Tuning a nanobody against an AbiEii/AbiGii family toxin

The target is a nucleotidyl transferase of the AbiEii/AbiGii toxin family from Bacillota, possibly a single domain of the full protein. The binder is a 115-residue nanobody.

Target sequence: MKVQSIERTLADKIFAICDYYLQDNITRHSRHLYDIYKLLPLVPLDDTFKNLILEVRNIRATSPICPSANPNISISKLLRQIVEKQSYKTDYDTLTIGLLDEKIPYNTAITALLEIIKSNIFE

Starting nanobody: QVQLVESGGGLVQAGGSLRLSCAASGFTVSERSMYWYRQAPGKEREWVAAIYDKVDFTEYADSVKGRFTISRDNAKNTVYLQMNSLKPEDTAVYYCYVNVGGGYWGQGTQVTVSA

A model of the two together, with the target as the first chain:
Amino acid sequence: MKVQSIERTLADKIFAICDYYLQDNITRHSRHLYDIYKLLPLVPLDDTFKNLILEVRNIRATSPICPSANPNISISKLLRQIVEKQSYKTDYDTLTIGLLDEKIPYNTAITALLEIIKSNIFE
Amino acid sequence: QVQLVESGGGLVQAGGSLRLSCAASGFTVSERSMYWYRQAPGKEREWVAAIYDKVDFTEYADSVKGRFTISRDNAKNTVYLQMNSLKPEDTAVYYCYVNVGGGYWGQGTQVTVSA
């Protein structure tokens, strides 16, 4: 099994939450929102991470199940839509919250997406 | 009740064209991402094309890129697959697919491409 860095894991999960959103496949996937919230403080949002995002995007773009990797698709726009529409809220409140040791509410977990948007790291 | 009904399949010579239709009911096609898949005898069902509602974007499997075009007519609540330059390898049952609180498939339409 390949060991994946925390930075790579965060990048993959950000793409994944966008892919599930694009694919109307929200159910049982809101756990990624919690995971992003827990991982974000561990990853500096710097030029090194920006370069890793580009690498991850290139790898994912070879897969038909990763539409968000397409360079013509704006990750920041998708994240803003997810926040505004609360697309993951129902799944999070009904399924994910019950699986967490620490009961992090949806409104707390979603702040990670707001921080990612504000950073412009996906520009 | 969500329902997908494919039509437009048939027998065509290699190099020919067909247009498949997927008539949808129980949901609005403009509010969902819609997909075409195909399954040849003895093979796994494979993704062919996608049209997304949340972005203005269509996507295709490498094997059909440049030959097939997915589109939709929101007034008719219908998704299309225009298939050009058909090859014998395109012979399959073609299915449309949507996720509306769960995955829904049509019954499929047979496409047969003769050499």

The site centers on two stretches of the target: Tyr21 to Asn25, where a helix runs into a loop bearing the acidic Asp24, and Pro64 to Ile73. Numbering is sequential along each chain and follows no antibody scheme. Nothing here is measured in the laboratory; structures and binding effects alike are computed predictions. Each candidate alters the running best, initially the starting nanobody, and is compared with it.

1. Does swapping aspartate 53 to histidine tend to improve or spoil binding? It is predicted to spoil it. The binder's Asp53, in CDR2, lies near the target's Asp24, so removing its negative charge might be expected to relieve repulsion. Yet the candidate has no reliable modelled pose, and the contacts leave the loss unexplained.

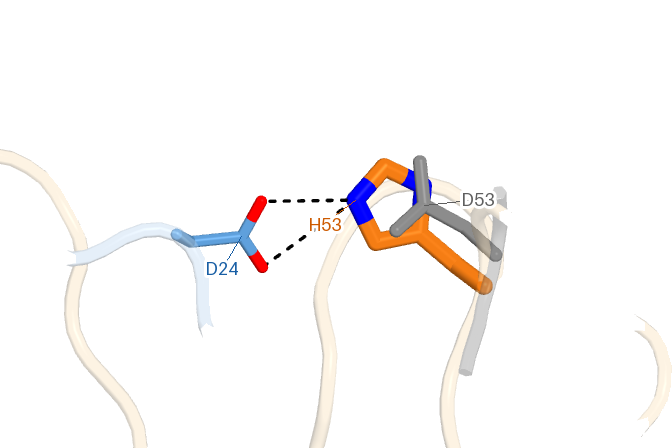
Aspartate 53 to histidine beside the target's Asp24, with the old side chain gray, the new one orange and the target's residues blue. In every panel, a dashed line is a polar contact in that particular model; a bond that most other predictions lack is treated as absent in the text.

2. What do serine 33 to aspartate and tyrosine 35 to aspartate mean for target engagement? Probably far weaker engagement. In CDR1, Ser33 hydrogen-bonds to the target's Asp24 and Leu22 backbone, while Tyr35 grazes Leu22 and Gln23. No dependable complex emerges after the swaps. Two new acids near Asp24 may repel it, though neither can be blamed alone.

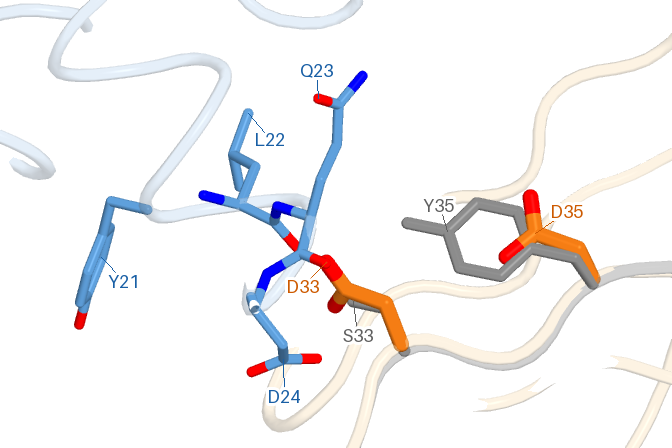
Serine 33 and tyrosine 35 to aspartate, overlaid on the earlier pose beside the target's Tyr21 to Asp24.

3. Does the nanobody bind better with serine 33 to lysine and valine 55 to tyrosine? No, far worse in the prediction. Both original residues meet the target's Leu22, Ser33 by a hydrogen bond and Val55 of CDR2 by packing. The candidate cannot be placed with confidence, perhaps because one or both larger side chains crowd this spot.

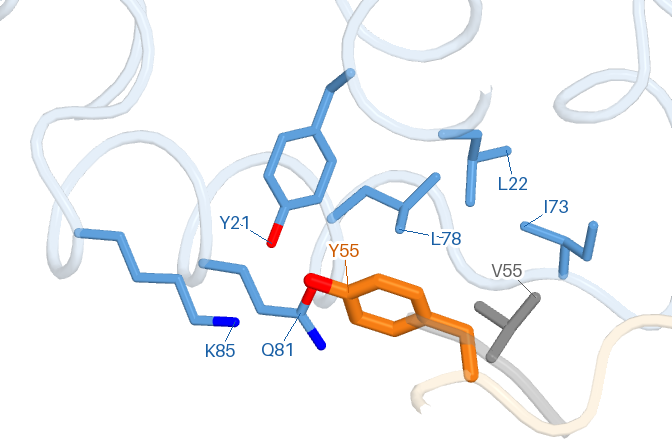
Valine 55 to tyrosine, overlaid on the earlier pose near the target's Tyr21, Leu22, Ile73 and Leu78.

4. Do tyrosine 35 to phenylalanine and aspartate 53 to histidine reduce the hold on the target? No, the predicted hold becomes far firmer, and both swaps enter the running best. Phe35, lacking the hydroxyl, packs against the target's Gln23, and His53 replaces a like-charge pairing with a hydrogen bond to Asp24. The binder's Trp47 now reaches Ile65, its Phe57 reaches Pro67, and its Lys54 bonds to the Tyr21 backbone while leaving Leu22. Its Ser33 gives up one bond to Asp24. Since His53 alone was unfavorable, the histidine seems to need Phe35, whose effect without it is untested.

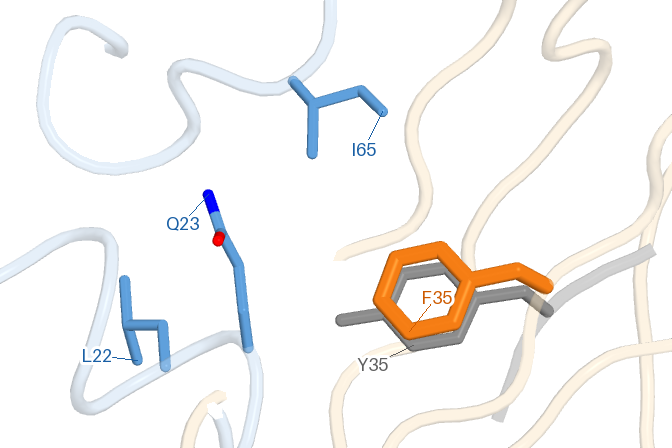
Tyrosine 35 to phenylalanine, with the target's Leu22, Gln23 and Ile65.

5. Suppose we swap histidine 53 to serine. Would this be a poorer binder? Yes, a far poorer one is predicted. Serine seems too short to keep the hydrogen bond and only brushes the target's Asp24. The recently gained contacts with the target's Ile65, Pro67 and Tyr21 backbone vanish too, and a new salt bridge from the binder's Arg32 to Asp24 does not compensate.

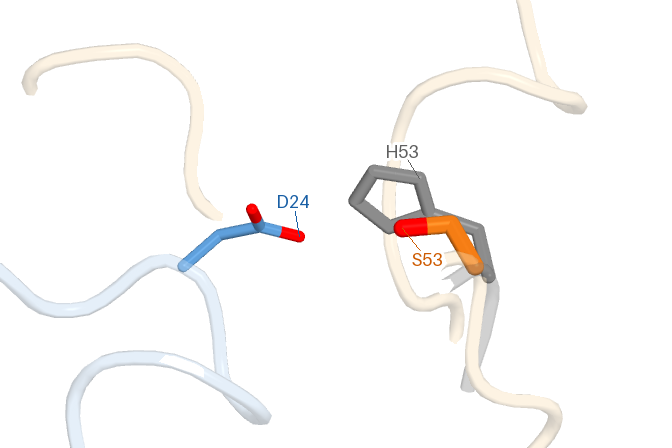
Histidine 53 to serine, with the target's Asp24.

6. Plainly, does serine 33 to glutamine help or harm? It greatly harms predicted binding. Ser33 nestles against the target's Gln23, bonding to the Leu22 backbone and, through its own backbone, to Asp24. Glutamine yields no trustworthy pose, and is probably too long for so close an approach.

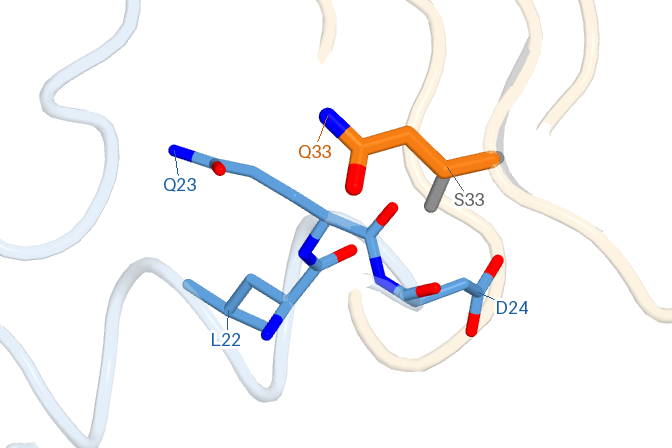
Serine 33 to glutamine, overlaid on the earlier pose beside the target's Leu22, Gln23 and Asp24.

7. Do serine 33 to arginine and phenylalanine 57 to histidine tend to improve or spoil binding? They are predicted to spoil it badly. Phe57 in CDR2 covers the target's Pro67, Asn70 and Ile73, and histidine is more polar, while arginine may overfill the space by Gln23. With the new pose uncertain, the two effects cannot be separated.

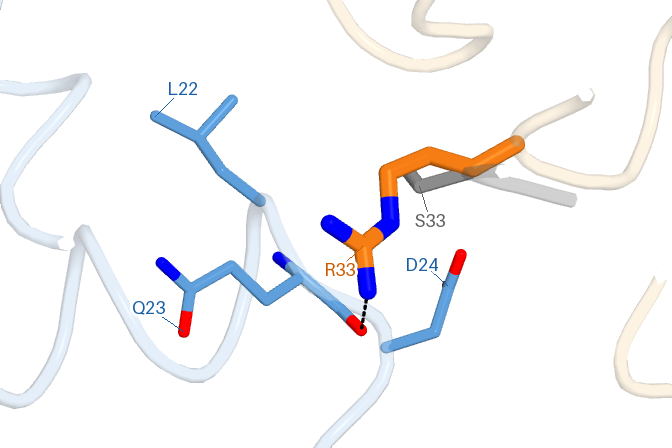
Serine 33 to arginine, with the target's Leu22, Gln23 and Asp24.

8. What is the consequence of lysine 54 to tyrosine for engagement? Much weaker engagement is expected. This CDR2 lysine packs against the target's Tyr21, bonds to its backbone and forms a salt bridge with Asp24. Tyrosine gives no convincing complex, plausibly because a neutral ring cannot replace the flexible, charged chain.

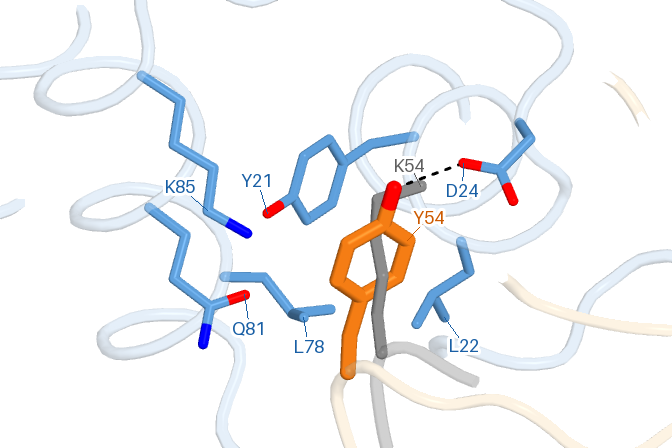
Lysine 54 to tyrosine, near the target's Tyr21, Leu22 and Asp24.

9. Does the nanobody bind better with tyrosine 52 to arginine? No, modelled binding is far worse. Tyr52 in CDR2 spans both stretches of the site, resting on the target's Leu22 and Pro67. Arginine leaves the pose unresolved, and its charge probably suits these nonpolar partners poorly.

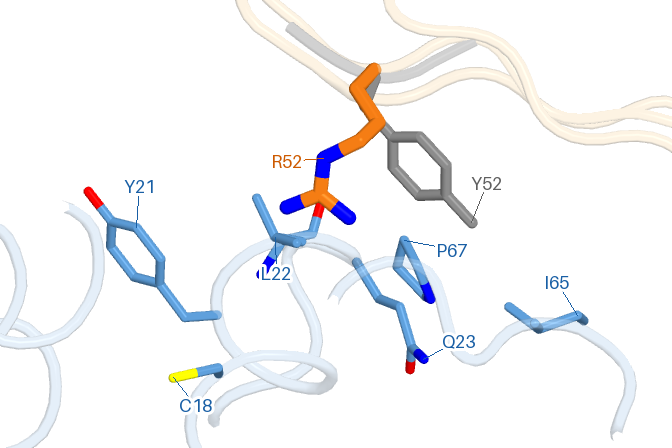
Tyrosine 52 to arginine, overlaid on the earlier pose near the target's Leu22, Ile65 and Pro67.

10. Does arginine 32 to proline reduce the hold on the target? Yes, the predicted hold is sharply reduced. Arg32 in CDR1 hardly meets the target's Asp24, so direct contacts do not explain this, and the candidate has no reliable pose. Proline may distort the backbone next to the binder's Ser33.

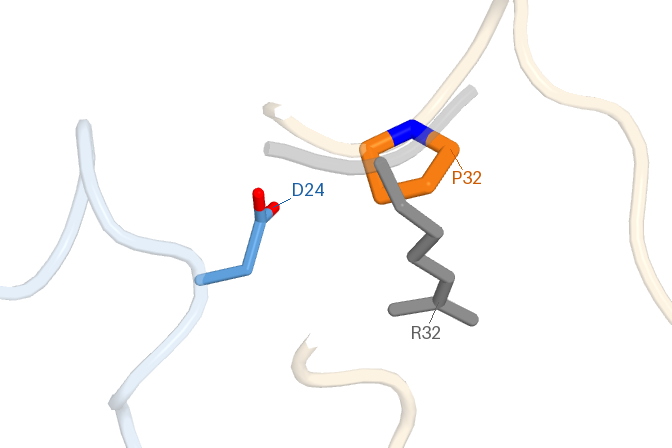
Arginine 32 to proline, with the target's Asp24.

11. Suppose we swap serine 33 to alanine. Would this be a poorer binder? No, a better one is predicted, and it becomes the running best. Alanine loses the hydrogen bond to the target's Leu22 backbone but keeps the packing on Gln23 and its own backbone bond to Asp24. The binder's Lys54 also regains contact with Leu22. Small size apparently matters more here than the hydroxyl.

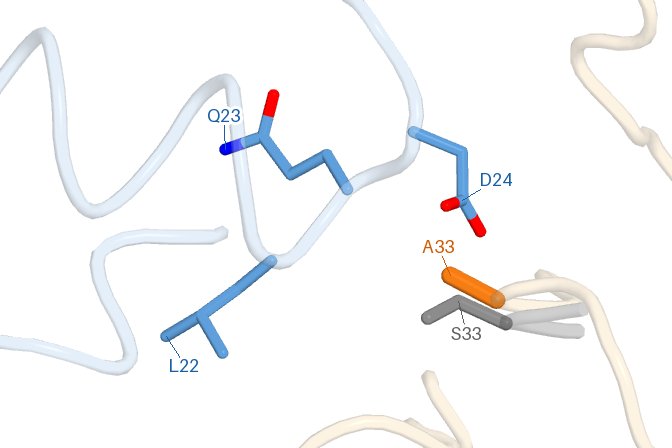
Serine 33 to alanine, with the target's Leu22, Gln23 and Asp24.

12. Does alanine 33 to phenylalanine help or harm? It harms computed binding severely. Where a methyl group fits against the target's Gln23, a ring probably cannot fit without pushing the binder's backbone away from Asp24. No credible arrangement is found.

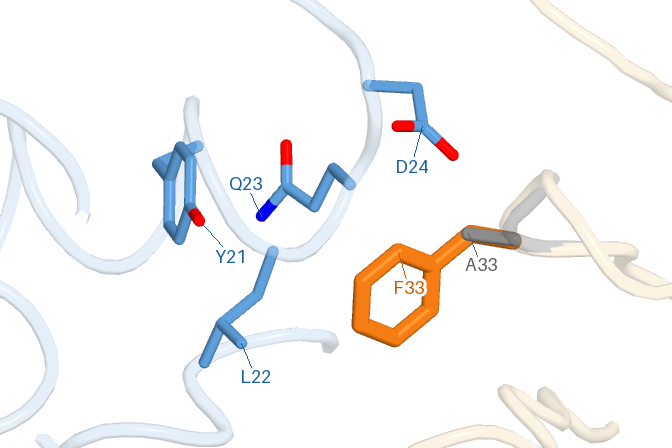
Alanine 33 to phenylalanine, overlaid on the earlier pose beside the target's Tyr21 to Asp24.

13. Does phenylalanine 57 to leucine tend to improve or spoil binding? It is predicted to improve it, and the swap joins the running best. Leucine keeps the packing on the target's Pro67 and Asn70 but lets go of Ile73, while the binder's Glu59 gains contact with Pro67. The smaller hydrophobic side chain may let CDR2 settle more closely around that proline.

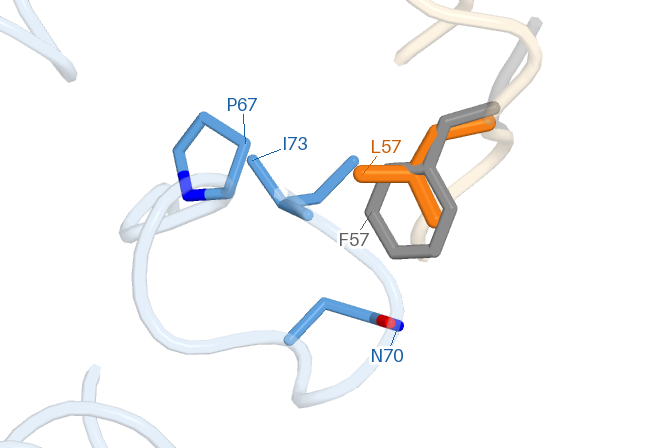
Phenylalanine 57 to leucine, with the target's Pro67, Asn70 and Ile73.

14. What does tyrosine 52 to leucine mean for engagement? Far weaker engagement is predicted. Leucine is nonpolar, like the target's Leu22 and Pro67, yet gives no settled pose. Together with the arginine result, this suggests that bridging those residues takes tyrosine's broad, flat shape.

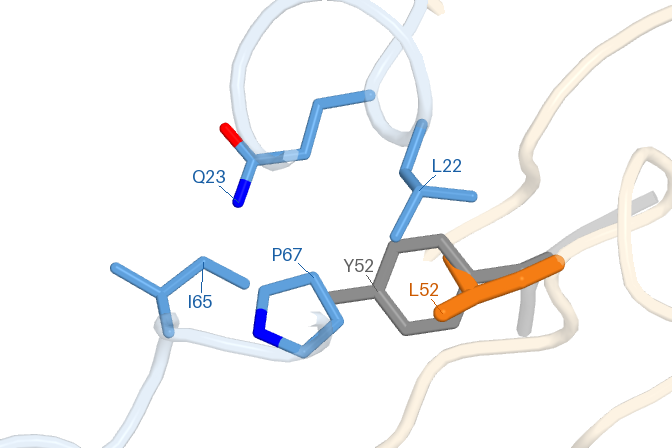
Tyrosine 52 to leucine, with the target's Leu22, Gln23, Ile65 and Pro67.

15. Does the nanobody bind better with alanine 33 to arginine? No, far worse by prediction. A positive charge near the target's Asp24 looks attractive, but alanine's close fit against Gln23 gives way to an uncertain pose. Bulk again seems the likely obstacle.

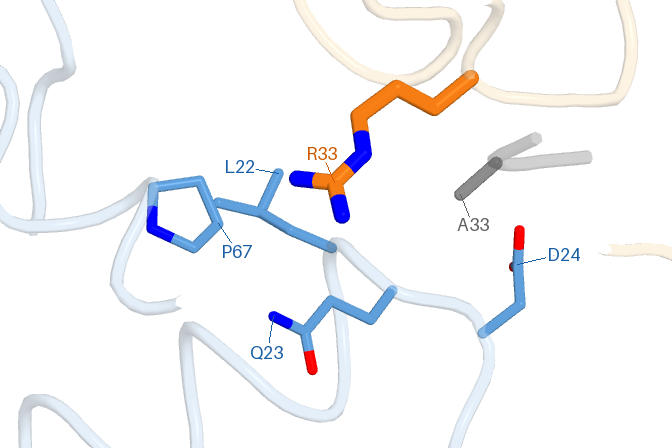
Alanine 33 to arginine, with the target's Leu22, Gln23, Asp24 and Pro67.

16. Does leucine 57 to isoleucine reduce the hold on the target? Yes, the modelled hold is greatly reduced. Isoleucine keeps the target's Asn70 but trades Pro67 for Ile73. The binder also loses its Glu59 contact with Pro67, its Trp47 contact with Ile65 and its His53 bond to Asp24. Branching nearer the backbone may disturb the fit well beyond this position.

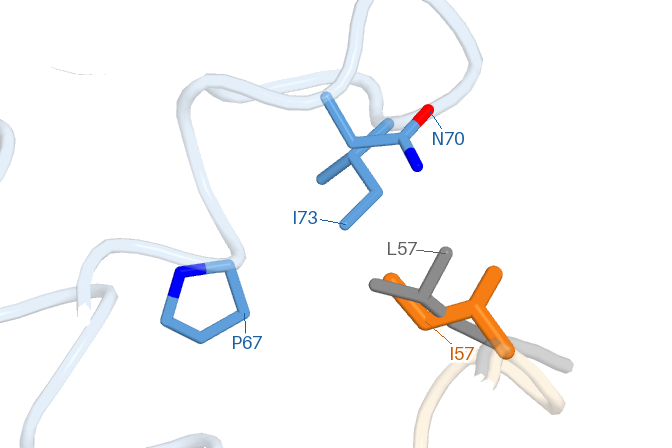
Leucine 57 to isoleucine, with the target's Pro67, Asn70 and Ile73.

17. Suppose we swap alanine 33 to phenylalanine and glutamate 59 to glutamine. Would this be a poorer binder? Yes, a much poorer one is expected. Phe33 packs against the target's Leu22, Gln23 and Pro67 but lacks the backbone bond to Asp24, and Gln59 leaves Pro67 to bond with Asn70. The nanobody shifts: its Phe35 moves from Gln23 to Pro64 and Ile65, its Tyr52 leaves Leu22 and bonds to the Pro64 backbone, and its Trp47 loses Ile65. Phe33, already harmful alone, is the likelier cause.

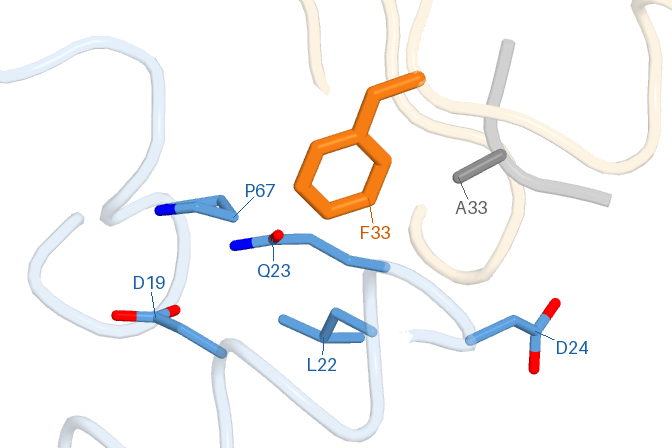
Alanine 33 to phenylalanine, near the target's Leu22, Gln23, Asp24 and Pro67.

18. Do alanine 33 to proline and tyrosine 52 to arginine help or harm? They do great harm to predicted binding. Proline lacks a backbone NH, which could cost the bond to the target's Asp24, and arginine removes the ring lying on Leu22 and Pro67. The pose is unclear, and since Arg52 was damaging alone, proline's share is unknown.

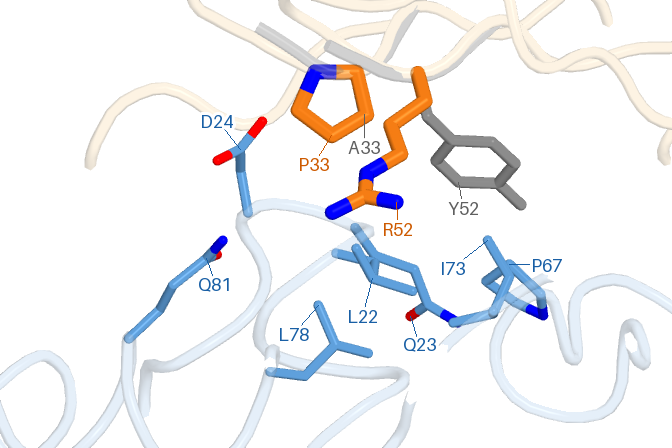
Alanine 33 to proline and tyrosine 52 to arginine, overlaid on the earlier pose near the target's Leu22, Gln23, Asp24 and Pro67.

19. Does glutamate 59 to methionine tend to improve or spoil binding? It is predicted to spoil it. This CDR2 position touches the target's Pro67 with either side chain. The binder's Tyr52 gains a bond to the Pro64 backbone while its Trp47 loses Ile65, perhaps an unfavorable trade, though the contacts do not settle the cause.

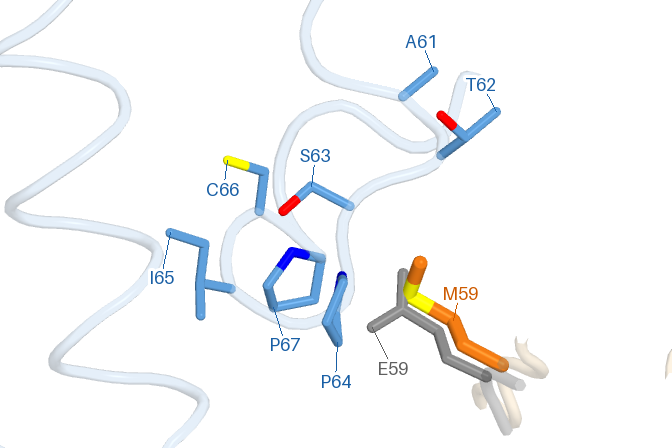
Glutamate 59 to methionine, with the target's Ala61 to Pro67.

The best design overall is candidate 13, which carries serine 33 to alanine, tyrosine 35 to phenylalanine, aspartate 53 to histidine and phenylalanine 57 to leucine. It is predicted to bind far better than the start, with a confidently modelled interface.

Final nanobody: QVQLVESGGGLVQAGGSLRLSCAASGFTVSERAMFWYRQAPGKEREWVAAIYHKVDLTEYADSVKGRFTISRDNAKNTVYLQMNSLKPEDTAVYYCYVNVGGGYWGQGTQVTVSA

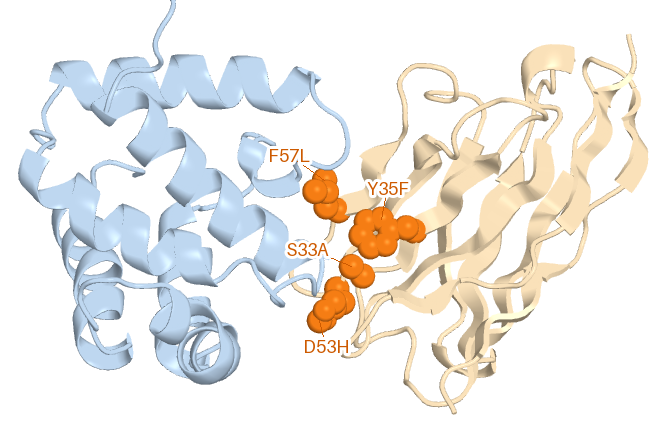
The final complex, with the target pale blue, the binder pale orange and the side chains that differ from the start as orange spheres.

Around the target's Gln23 and Asp24, the predictions favor a small residue at binder position 33, with alanine ahead of serine, and Phe35 paired with His53. Asp24 is met by hydrogen bonds from the binder's His53 and Ala33 backbone and by a salt bridge from its Lys54. The binder's Asn99, in CDR3, packs there too and bonds to the target's Asn25.

Elsewhere they favor well-shaped nonpolar packing: the binder's Tyr52 across the target's Leu22 and Pro67, and its Leu57 against Pro67 and Asn70, with its Glu59 alongside. The binder's framework Trp47 covers the target's Pro64 and Ile65, and its Val55 meets Leu22 and Ile73. In the binder, the predictions argue against bulk at 33, proline at 32, serine at 53, isoleucine at 57, methionine at 59, and giving up the ring at 52 or the lysine at 54.